Mutational series of a minibinder against an actinomycete magnesium-protoporphyrin O-methyltransferase

Target sequence (possibly a single domain of the enzyme): MTRYERLYRFGIVPWERSGRATMTATRAHLDRELAERGSRPGRALDLGCGRGLFTPELASRGWEVVGIDNVPSAVDAARRSAVPGVSYVVGDVTDLAAAGLGTFDLFLDIGCFQCLDRDQRLAEGRGVTALADPGATLLLLAFGPNRLRSVIGGVSRAEVEEALDAWDLVRVEPAETAGLGWPMNRTSPCWYRFRLRA

Starting minibinder, 86 residues: MDFDLKELKKFMKEFGSNSDQEFFIIMFFLDKAPKNGEKSKANALESFLELLEDMKDDIEDDEENFKDWEDFYSLVESLRDYYKSQ

In silico complex, binder last:
């Protein structure tokens, strides 16, 4: 039983509290993504969707949404409260091609990539590249390097760019830390926006 | 499975902590301990106390975060001592 399966079973989900505390900022980034696109929303993939905290936010903005997470109990819970326009798959972000998902115009990763080791980050990068439609974008929220990286995750800009070497980095911005509490508020988190290189 | 998690949650509640984030972090360090008994858990928490002490300088100018650090340090210290006594 994985660490995350144990935590879900025990009802300990601090990442959901963090996600709710910073939801206003997340919504602003999703709104900005729509404003920057020249077309209607298409298909979006939420990488490491957990129990579906962000998938409804995508759906309410017109995306056809797929959430993927490798914790079956989290996916089951997400399915029980699924809103129209959202579906969920049990799968591994490091093996996206095998999941039979089709292709996407937007990839969202909030807090999943930051917990991967180098080989896993490279695998996610290849997966999103393989499933990307022309003109696809990727939004990533990740903790920066920090002393608790081995527990709560964290990645440098260089590590992000290494994994997404087929994509152009369009924007990187500090993320809001108000409401996270210690030690999360000392992780220097960043939002990244990438566009698939033509 | 959950014997250690139930014990940890009970310990933290009796100590006065209801923080899911603290539980998550402590569980990670206990999971990294070799499965050879309570001395290994105490050693893992000793290493964690050293890390927490190194982090002190990052937050000492912020009263709220420093209070949270102090409370967490005390919790981990008490838990380390608990496992030493087992």
């Amino acid at each position: 039983m994985t660490r995350y399966e144990r935590l879900y079973r025990f009802g300990i989900v601090p990442w959901e509290r963090s996600g709710r505390a910073t939801m206003t900022a997340t919504r602003a980034h999703l709104d900005r993504e729509l404003a920057e696109r020249g077309s209607r929303p298409g298909r979006a993939l939420d990488l490491g969707c957990g129990r579906g905290l962000f998938t409804p936010e995508l759906a309410s903005r017109g995306w056809e949404v797929v959430g993927i997470d490798n914790v079956p109990s989290a996916v089951d819970a997400a399915r029980r409260s699924a809103v129209p326009g959202v579906s969920y798959v049990v799968g591994d972000v490091t093996d996206l091609a095998a999941a039979g998902l089709g292709t996407f115009d937007l990839f969202l990763d909030i807090g999943c990539f930051q917990c991967l080791d180098r080989d896993q980050r490279l695998a996610e990068g290849r997966g999103v590249t393989a499933l990307a439609d022309p003109g696809a974008t990727l939004l990533l929220l990740a903790f920066g390097p920090n002393r608790l990286r081995s527990v709560i995750g964290g990645v440098s800009r260089a590590e992000v760019e290494e994994a997404l070497d087929a994509w152009d980095l369009v924007r990187v911005e500090p993320a809001e830390t108000a409401g996270l509490g210690w030690p999360m508020n000392r992780t220097s988190p960043c939002w990244y926006r990438f566009r698939l290189r033509a | 499975m959950d014997f250690d998690l139930k014990e940890l949650k009970k310990f933290m509640k009796e100590f006065g902590s209801n923080s899911d984030q603290e539980f998550f972090i402590i569980m990670f360090f206990l999971d990294k301990a070799p499965k050879n008994g309570e001395k290994s858990k105490a050693n893992a928490l000793e290493s964690f106390l050293e890390l927490l002490e190194d982090m002190k300088d990052d937050i000492e100018d912020d009263e709220e975060n420093f209070k949270d650090w102090e409370d967490f340090y005390s919790l981990v210290e008490s838990l380390r001592d608990y496992y030493k006594s087992q």

The site comprised three parts of the target: an N-terminal stretch with nonpolar Leu7, Phe10, Ile12, Pro14 and Trp15 beside Arg3 and Arg6, a segment from Arg147 to Ile152, and a patch from Trp182 to Arg186. Binder helices 1 and 2 covered the first, helices 2 and 3 reached the other two, and helix 4 lay against target Trp182.

All structures and effects on binding were computed, and none was measured. Each mutant was built on and compared with the baseline, the best design up to that point.

1. Leu51Trp ranked lower than the starting design, which remained the baseline. In binder helix 3, leucine had only grazed target Arg147 and Leu148, whereas tryptophan rested against both. The closer contact did not explain the decline, although the indole may have been too bulky to fit comfortably.

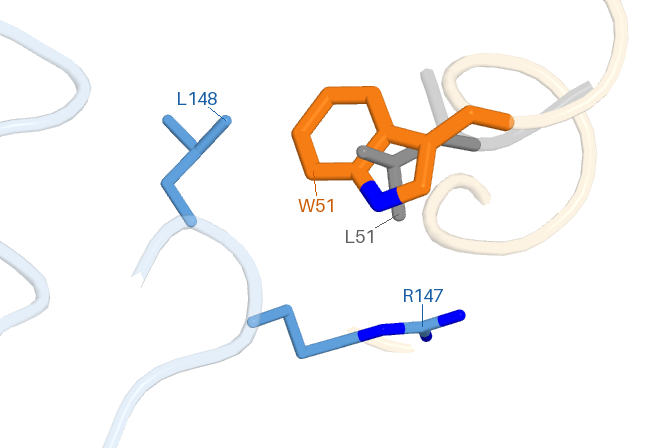
Leu51Trp beside target Arg147 and Leu148, with the old side chain in gray, the new one in orange and target residues in blue. Throughout, dashed lines are the polar contacts of just the one model drawn; the description keeps to bonds found in a majority of the models.

2. Lys32Arg/Asp57Glu left computed binding about the same and was not kept. Arginine at binder position 32, like lysine, made marginal contact with target Ser150. In helix 3, the longer Glu57 formed a salt bridge to target Arg147, where aspartate had lacked a stable partner. The cost of desolvating and ordering these flexible side chains may have offset their attraction.

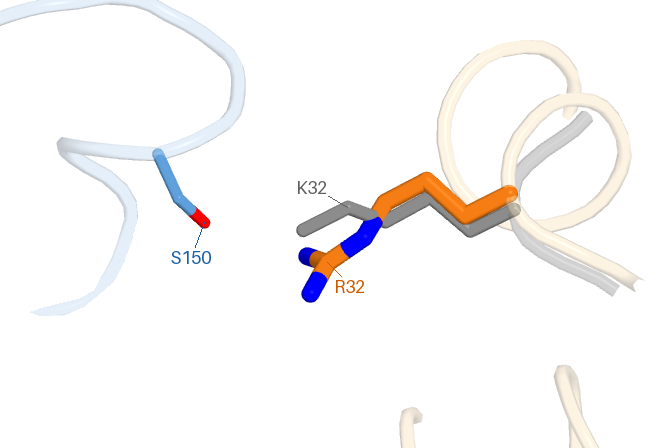
Lys32Arg and target Ser150.

3. Asp20Arg/Phe24Leu was predicted to diminish binding greatly and was discarded. In binder helix 2, Asp20 had lain against target Ile12 and Pro14, but arginine only brushed Pro14. Leucine at position 24 preserved the contacts with target Pro14 and Trp15 while losing Leu7 and Val151, and neighbouring binder Phe23 also lost Leu7. Poorer coverage of this nonpolar surface was a likely cause, though the effects of the two mutations could not be separated.

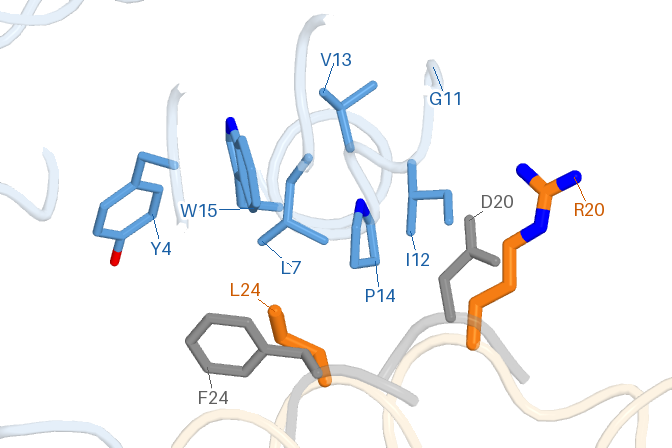
Asp20Arg/Phe24Leu among target residues including Leu7, Ile12, Pro14 and Trp15.

4. Leu51Ile ranked about level with the baseline and was set aside. Isoleucine sat more firmly against target Arg147 than leucine had, and binder Phe48 gained contact with target Leu148. Together with the tryptophan mutant, this suggested that closer contact from position 51 offered little in itself.

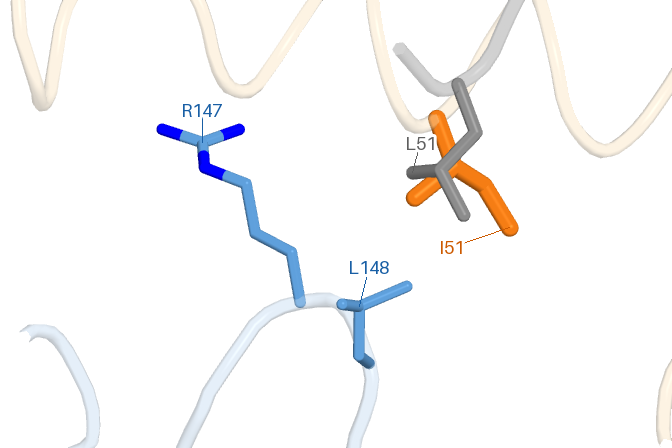
Leu51Ile with target Arg147 and Leu148.

5. Gln21Ile/Lys32Gln had no appreciable effect on predicted binding, and the baseline stood. Binder Ile21 met the same target residues as glutamine, Pro14 and Met184, so the more hydrophobic side chain found no new partner. Binder position 32 exchanged a glancing contact with target Ser150 for an equally faint one with Arg3.

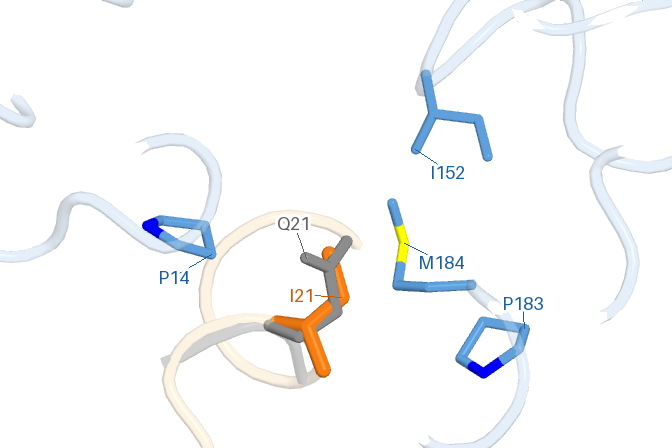
Gln21Ile with target Pro14, Ile152, Pro183 and Met184.

6. Phe29Tyr/Met55Glu was expected neither to help nor to hurt and was not retained. Either ring at binder position 29 contacted target Val151. Binder Glu55 stayed against target Arg147, gave up methionine's contact with Leu148 and formed a salt bridge to Arg186, possibly an even trade of nonpolar contact for charge pairing.

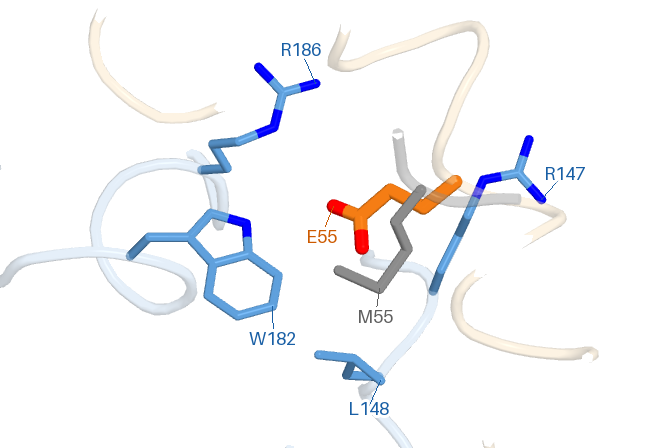
Met55Glu with target Arg147, Leu148, Trp182 and Arg186.

7. With Gln21Trp/Asn65Asp, computed binding was essentially unchanged, as was the baseline. Binder Trp21 kept the contacts with target Pro14 and Met184, reached Trp15 and hydrogen-bonded to Ser18. In helix 4, Asp65 preserved asparagine's interactions with target Trp182 and Asn185 and added a salt bridge to Arg186. The contacts did not reveal why these additions brought no benefit.

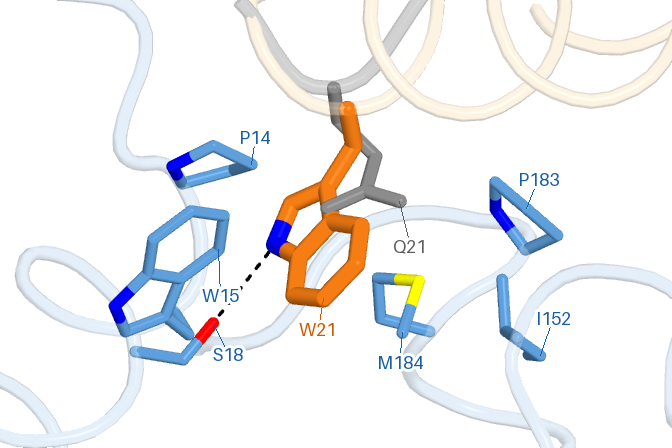
Gln21Trp among target residues including Pro14, Trp15, Ser18 and Met184.

8. Ile59Ala was predicted to boost binding and became the baseline. Alanine in binder helix 3 still touched target Trp182, as isoleucine had, but the surrounding contacts shifted. Binder Asp58 gained a hydrogen bond to Trp182 and closer contact with target Arg186, while binder Asp57 took over its salt bridge to target Arg147. Binder Phe72 lost contact with Trp182. The smaller side chain probably let the helix settle more favorably around the target's indole ring.

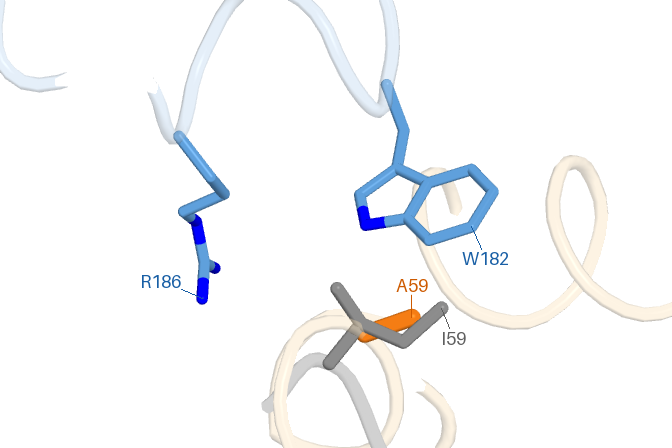
Ile59Ala with target Trp182 and Arg186.

9. Phe24Met/Pro34Ala ranked higher, and both mutations were carried forward with Ile59Ala. Binder Met24 maintained phenylalanine's contacts with target Leu7, Pro14 and Trp15, a span that the shorter leucine had not covered in mutant 3. Position 34 had no lasting target contact before or after, but removing a proline may have stabilized helix 2. Binder Phe3 gained a backbone hydrogen bond to target Arg6, and binder Asp68 bonded to the backbone of target Trp182, while binder Asp31 lost its salt bridges to target Arg3 and Arg6. Neither mutation was tested alone.

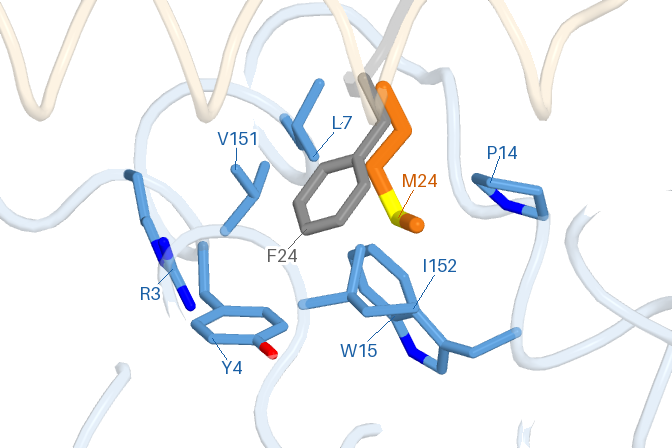
Phe24Met among target residues including Leu7, Pro14, Trp15 and Val151.

10. Met27Phe made little difference to computed binding, so the baseline kept methionine. From binder helix 2, both side chains lay against target Arg3, Arg6 and Leu7. The leucine and the aliphatic stems of the arginines apparently accepted either large nonpolar group.

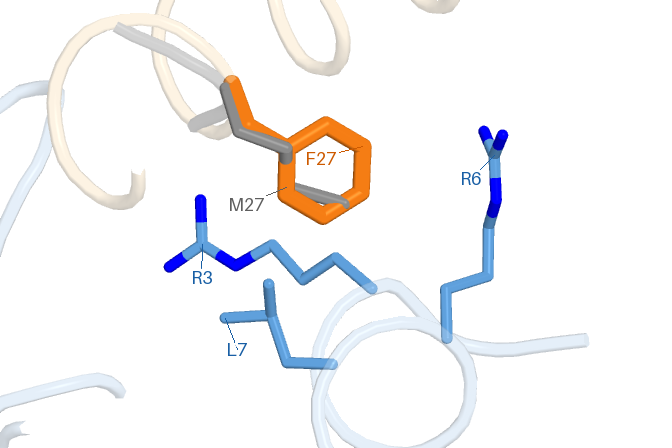
Met27Phe with target Arg3, Arg6 and Leu7.

11. Met27Arg/Asn65Phe was a far poorer predicted binder and was dropped. Binder Arg27 lost methionine's snug fit against target Arg3, Arg6 and Leu7 and placed a positive charge near Arg6. Binder Phe65 contacted target Trp182 and Arg186 but could not supply asparagine's hydrogen bond to Asn185. Charge repulsion, the missing bond or both may have been responsible.

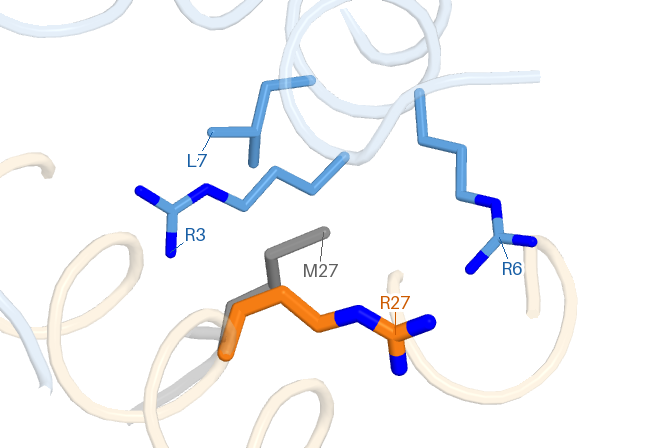
Met27Arg with target Arg3, Arg6 and Leu7.

12. With Phe3Ile/Met27Phe, computed binding went up, and the mutant became the baseline. In the binder's N-terminal loop, Ile3 retained the backbone hydrogen bond to target Arg6 but lost phenylalanine's side-chain contact with it. Binder Phe27 again covered target Arg3, Arg6 and Leu7. Because Met27Phe alone had been neutral, the gain pointed to Phe3Ile or to the combination, for reasons not evident in the contacts.

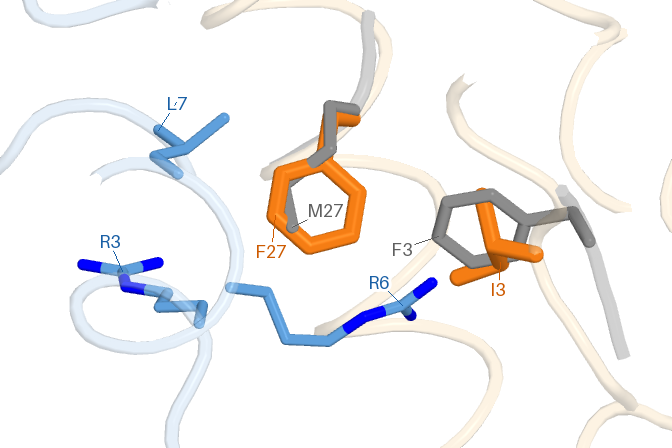
Phe3Ile/Met27Phe with target Arg3, Arg6 and Leu7.

13. Phe27Tyr/Asp58Thr ranked about the same and was not adopted. Binder Tyr27 reproduced the contacts of phenylalanine. Binder Thr58 lost aspartate's salt bridge to target Arg186 but kept the backbone hydrogen bond to that residue and the hydrogen bond to Trp182. Hydrogen bonding may therefore have mattered more than charge at position 58.

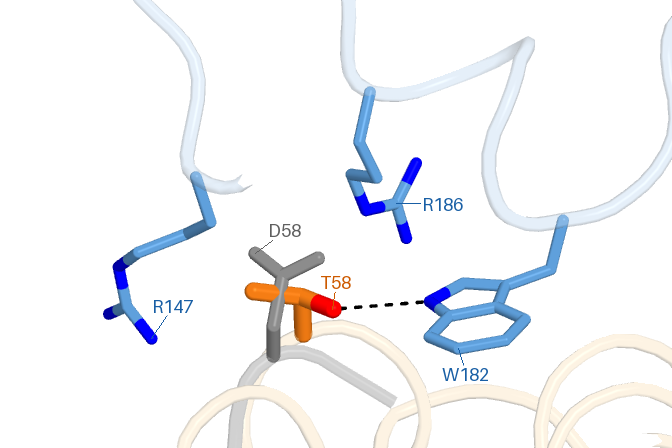
Asp58Thr with target Arg147, Trp182 and Arg186.

14. Phe28Leu was a comparable predicted binder, and phenylalanine was retained. The ring in binder helix 2 had contacted target Arg3, Tyr4 and Leu7, whereas leucine reached only Arg3. New contacts elsewhere, such as that of binder Gln21 with target Pro14, may have compensated.

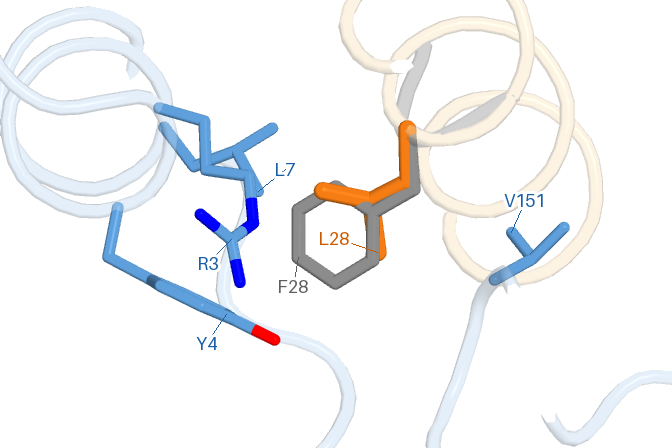
Phe28Leu with target Arg3, Tyr4, Leu7 and Val151.

15. Phe27Pro/Phe48Ser was expected to hurt binding severely and was rejected. Binder Pro27 touched target Arg3 but no longer Arg6 or Leu7, and binder Asp20 lost target Ile12 and Pro14. In helix 3, serine gave up Phe48's slight contact with target Leu148. Proline, which lacks an amide hydrogen, may have distorted helix 2, and removing the ring at position 48 may also have loosened the binder's fold.

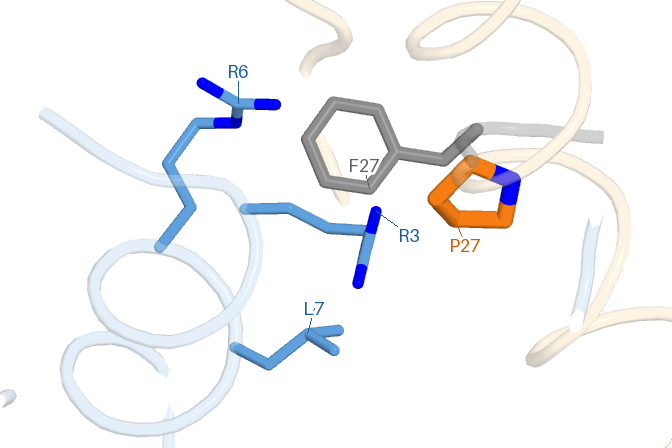
Phe27Pro with target Arg3, Arg6 and Leu7.

16. Asn65Asp left predicted binding much as it was and was not kept. Aspartate maintained the contact with target Trp182 and the hydrogen bond to Asn185. It also formed a salt bridge to target Arg186 while binder Asp58 lost its own, suggesting that one acid had simply replaced the other.

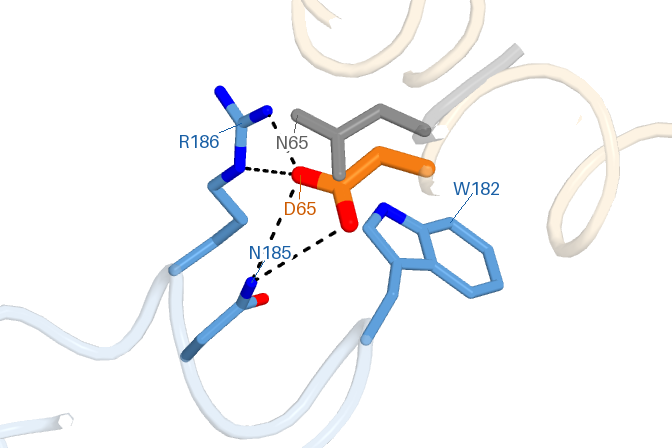
Asn65Asp with target Trp182, Asn185 and Arg186.

The best design overall was mutant 12, which carried Phe3Ile/Phe24Met/Met27Phe/Pro34Ala/Ile59Ala. It ranked far higher than the starting design, and its interface was predicted with confidence.

Final sequence: MDIDLKELKKFMKEFGSNSDQEFMIIFFFLDKAAKNGEKSKANALESFLELLEDMKDDAEDDEENFKDWEDFYSLVESLRDYYKSQ

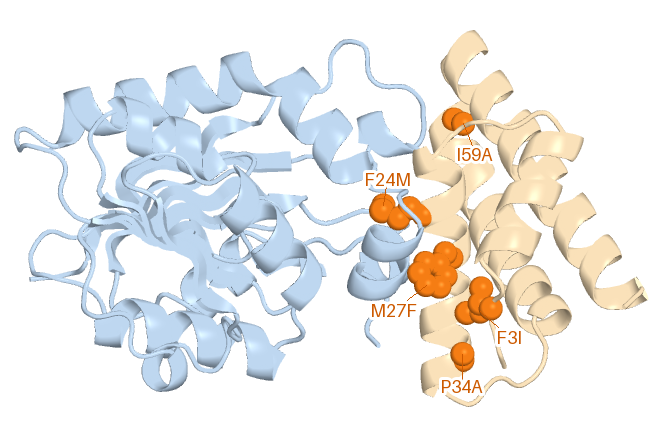
The whole final complex, with the target in pale blue, the binder in pale orange and the side chains that differ from the start as orange spheres.

The predictions favored a binder whose helix 2 presented a broad nonpolar face to the target's N-terminal stretch. Binder Phe23, Met24, Phe27 and Phe28 surrounded target Leu7, while helix 1 covered target Phe10. Position 24 appeared to need enough reach to span target Leu7, Pro14 and Trp15, position 27 accepted methionine or an aromatic ring, and position 28 tolerated leucine. Binder Ile3 and Ala34 were also favored, although each was tested only in a pair. At target Trp182, the predictions favored a small residue at binder position 59, in a setting of Trp69 and hydrogen-bonding side chains at positions 58, 65 and 68.

Extra salt bridges to target Arg147 or Arg186 and more hydrophobic residues at binder position 21 brought no predicted gain, and tryptophan at position 51 was disfavored. The largest predicted losses, all in double mutants, argued against uncovering the target's nonpolar patch, bringing positive charge near target Arg6, giving up the hydrogen bond to target Asn185, or placing proline within binder helix 2.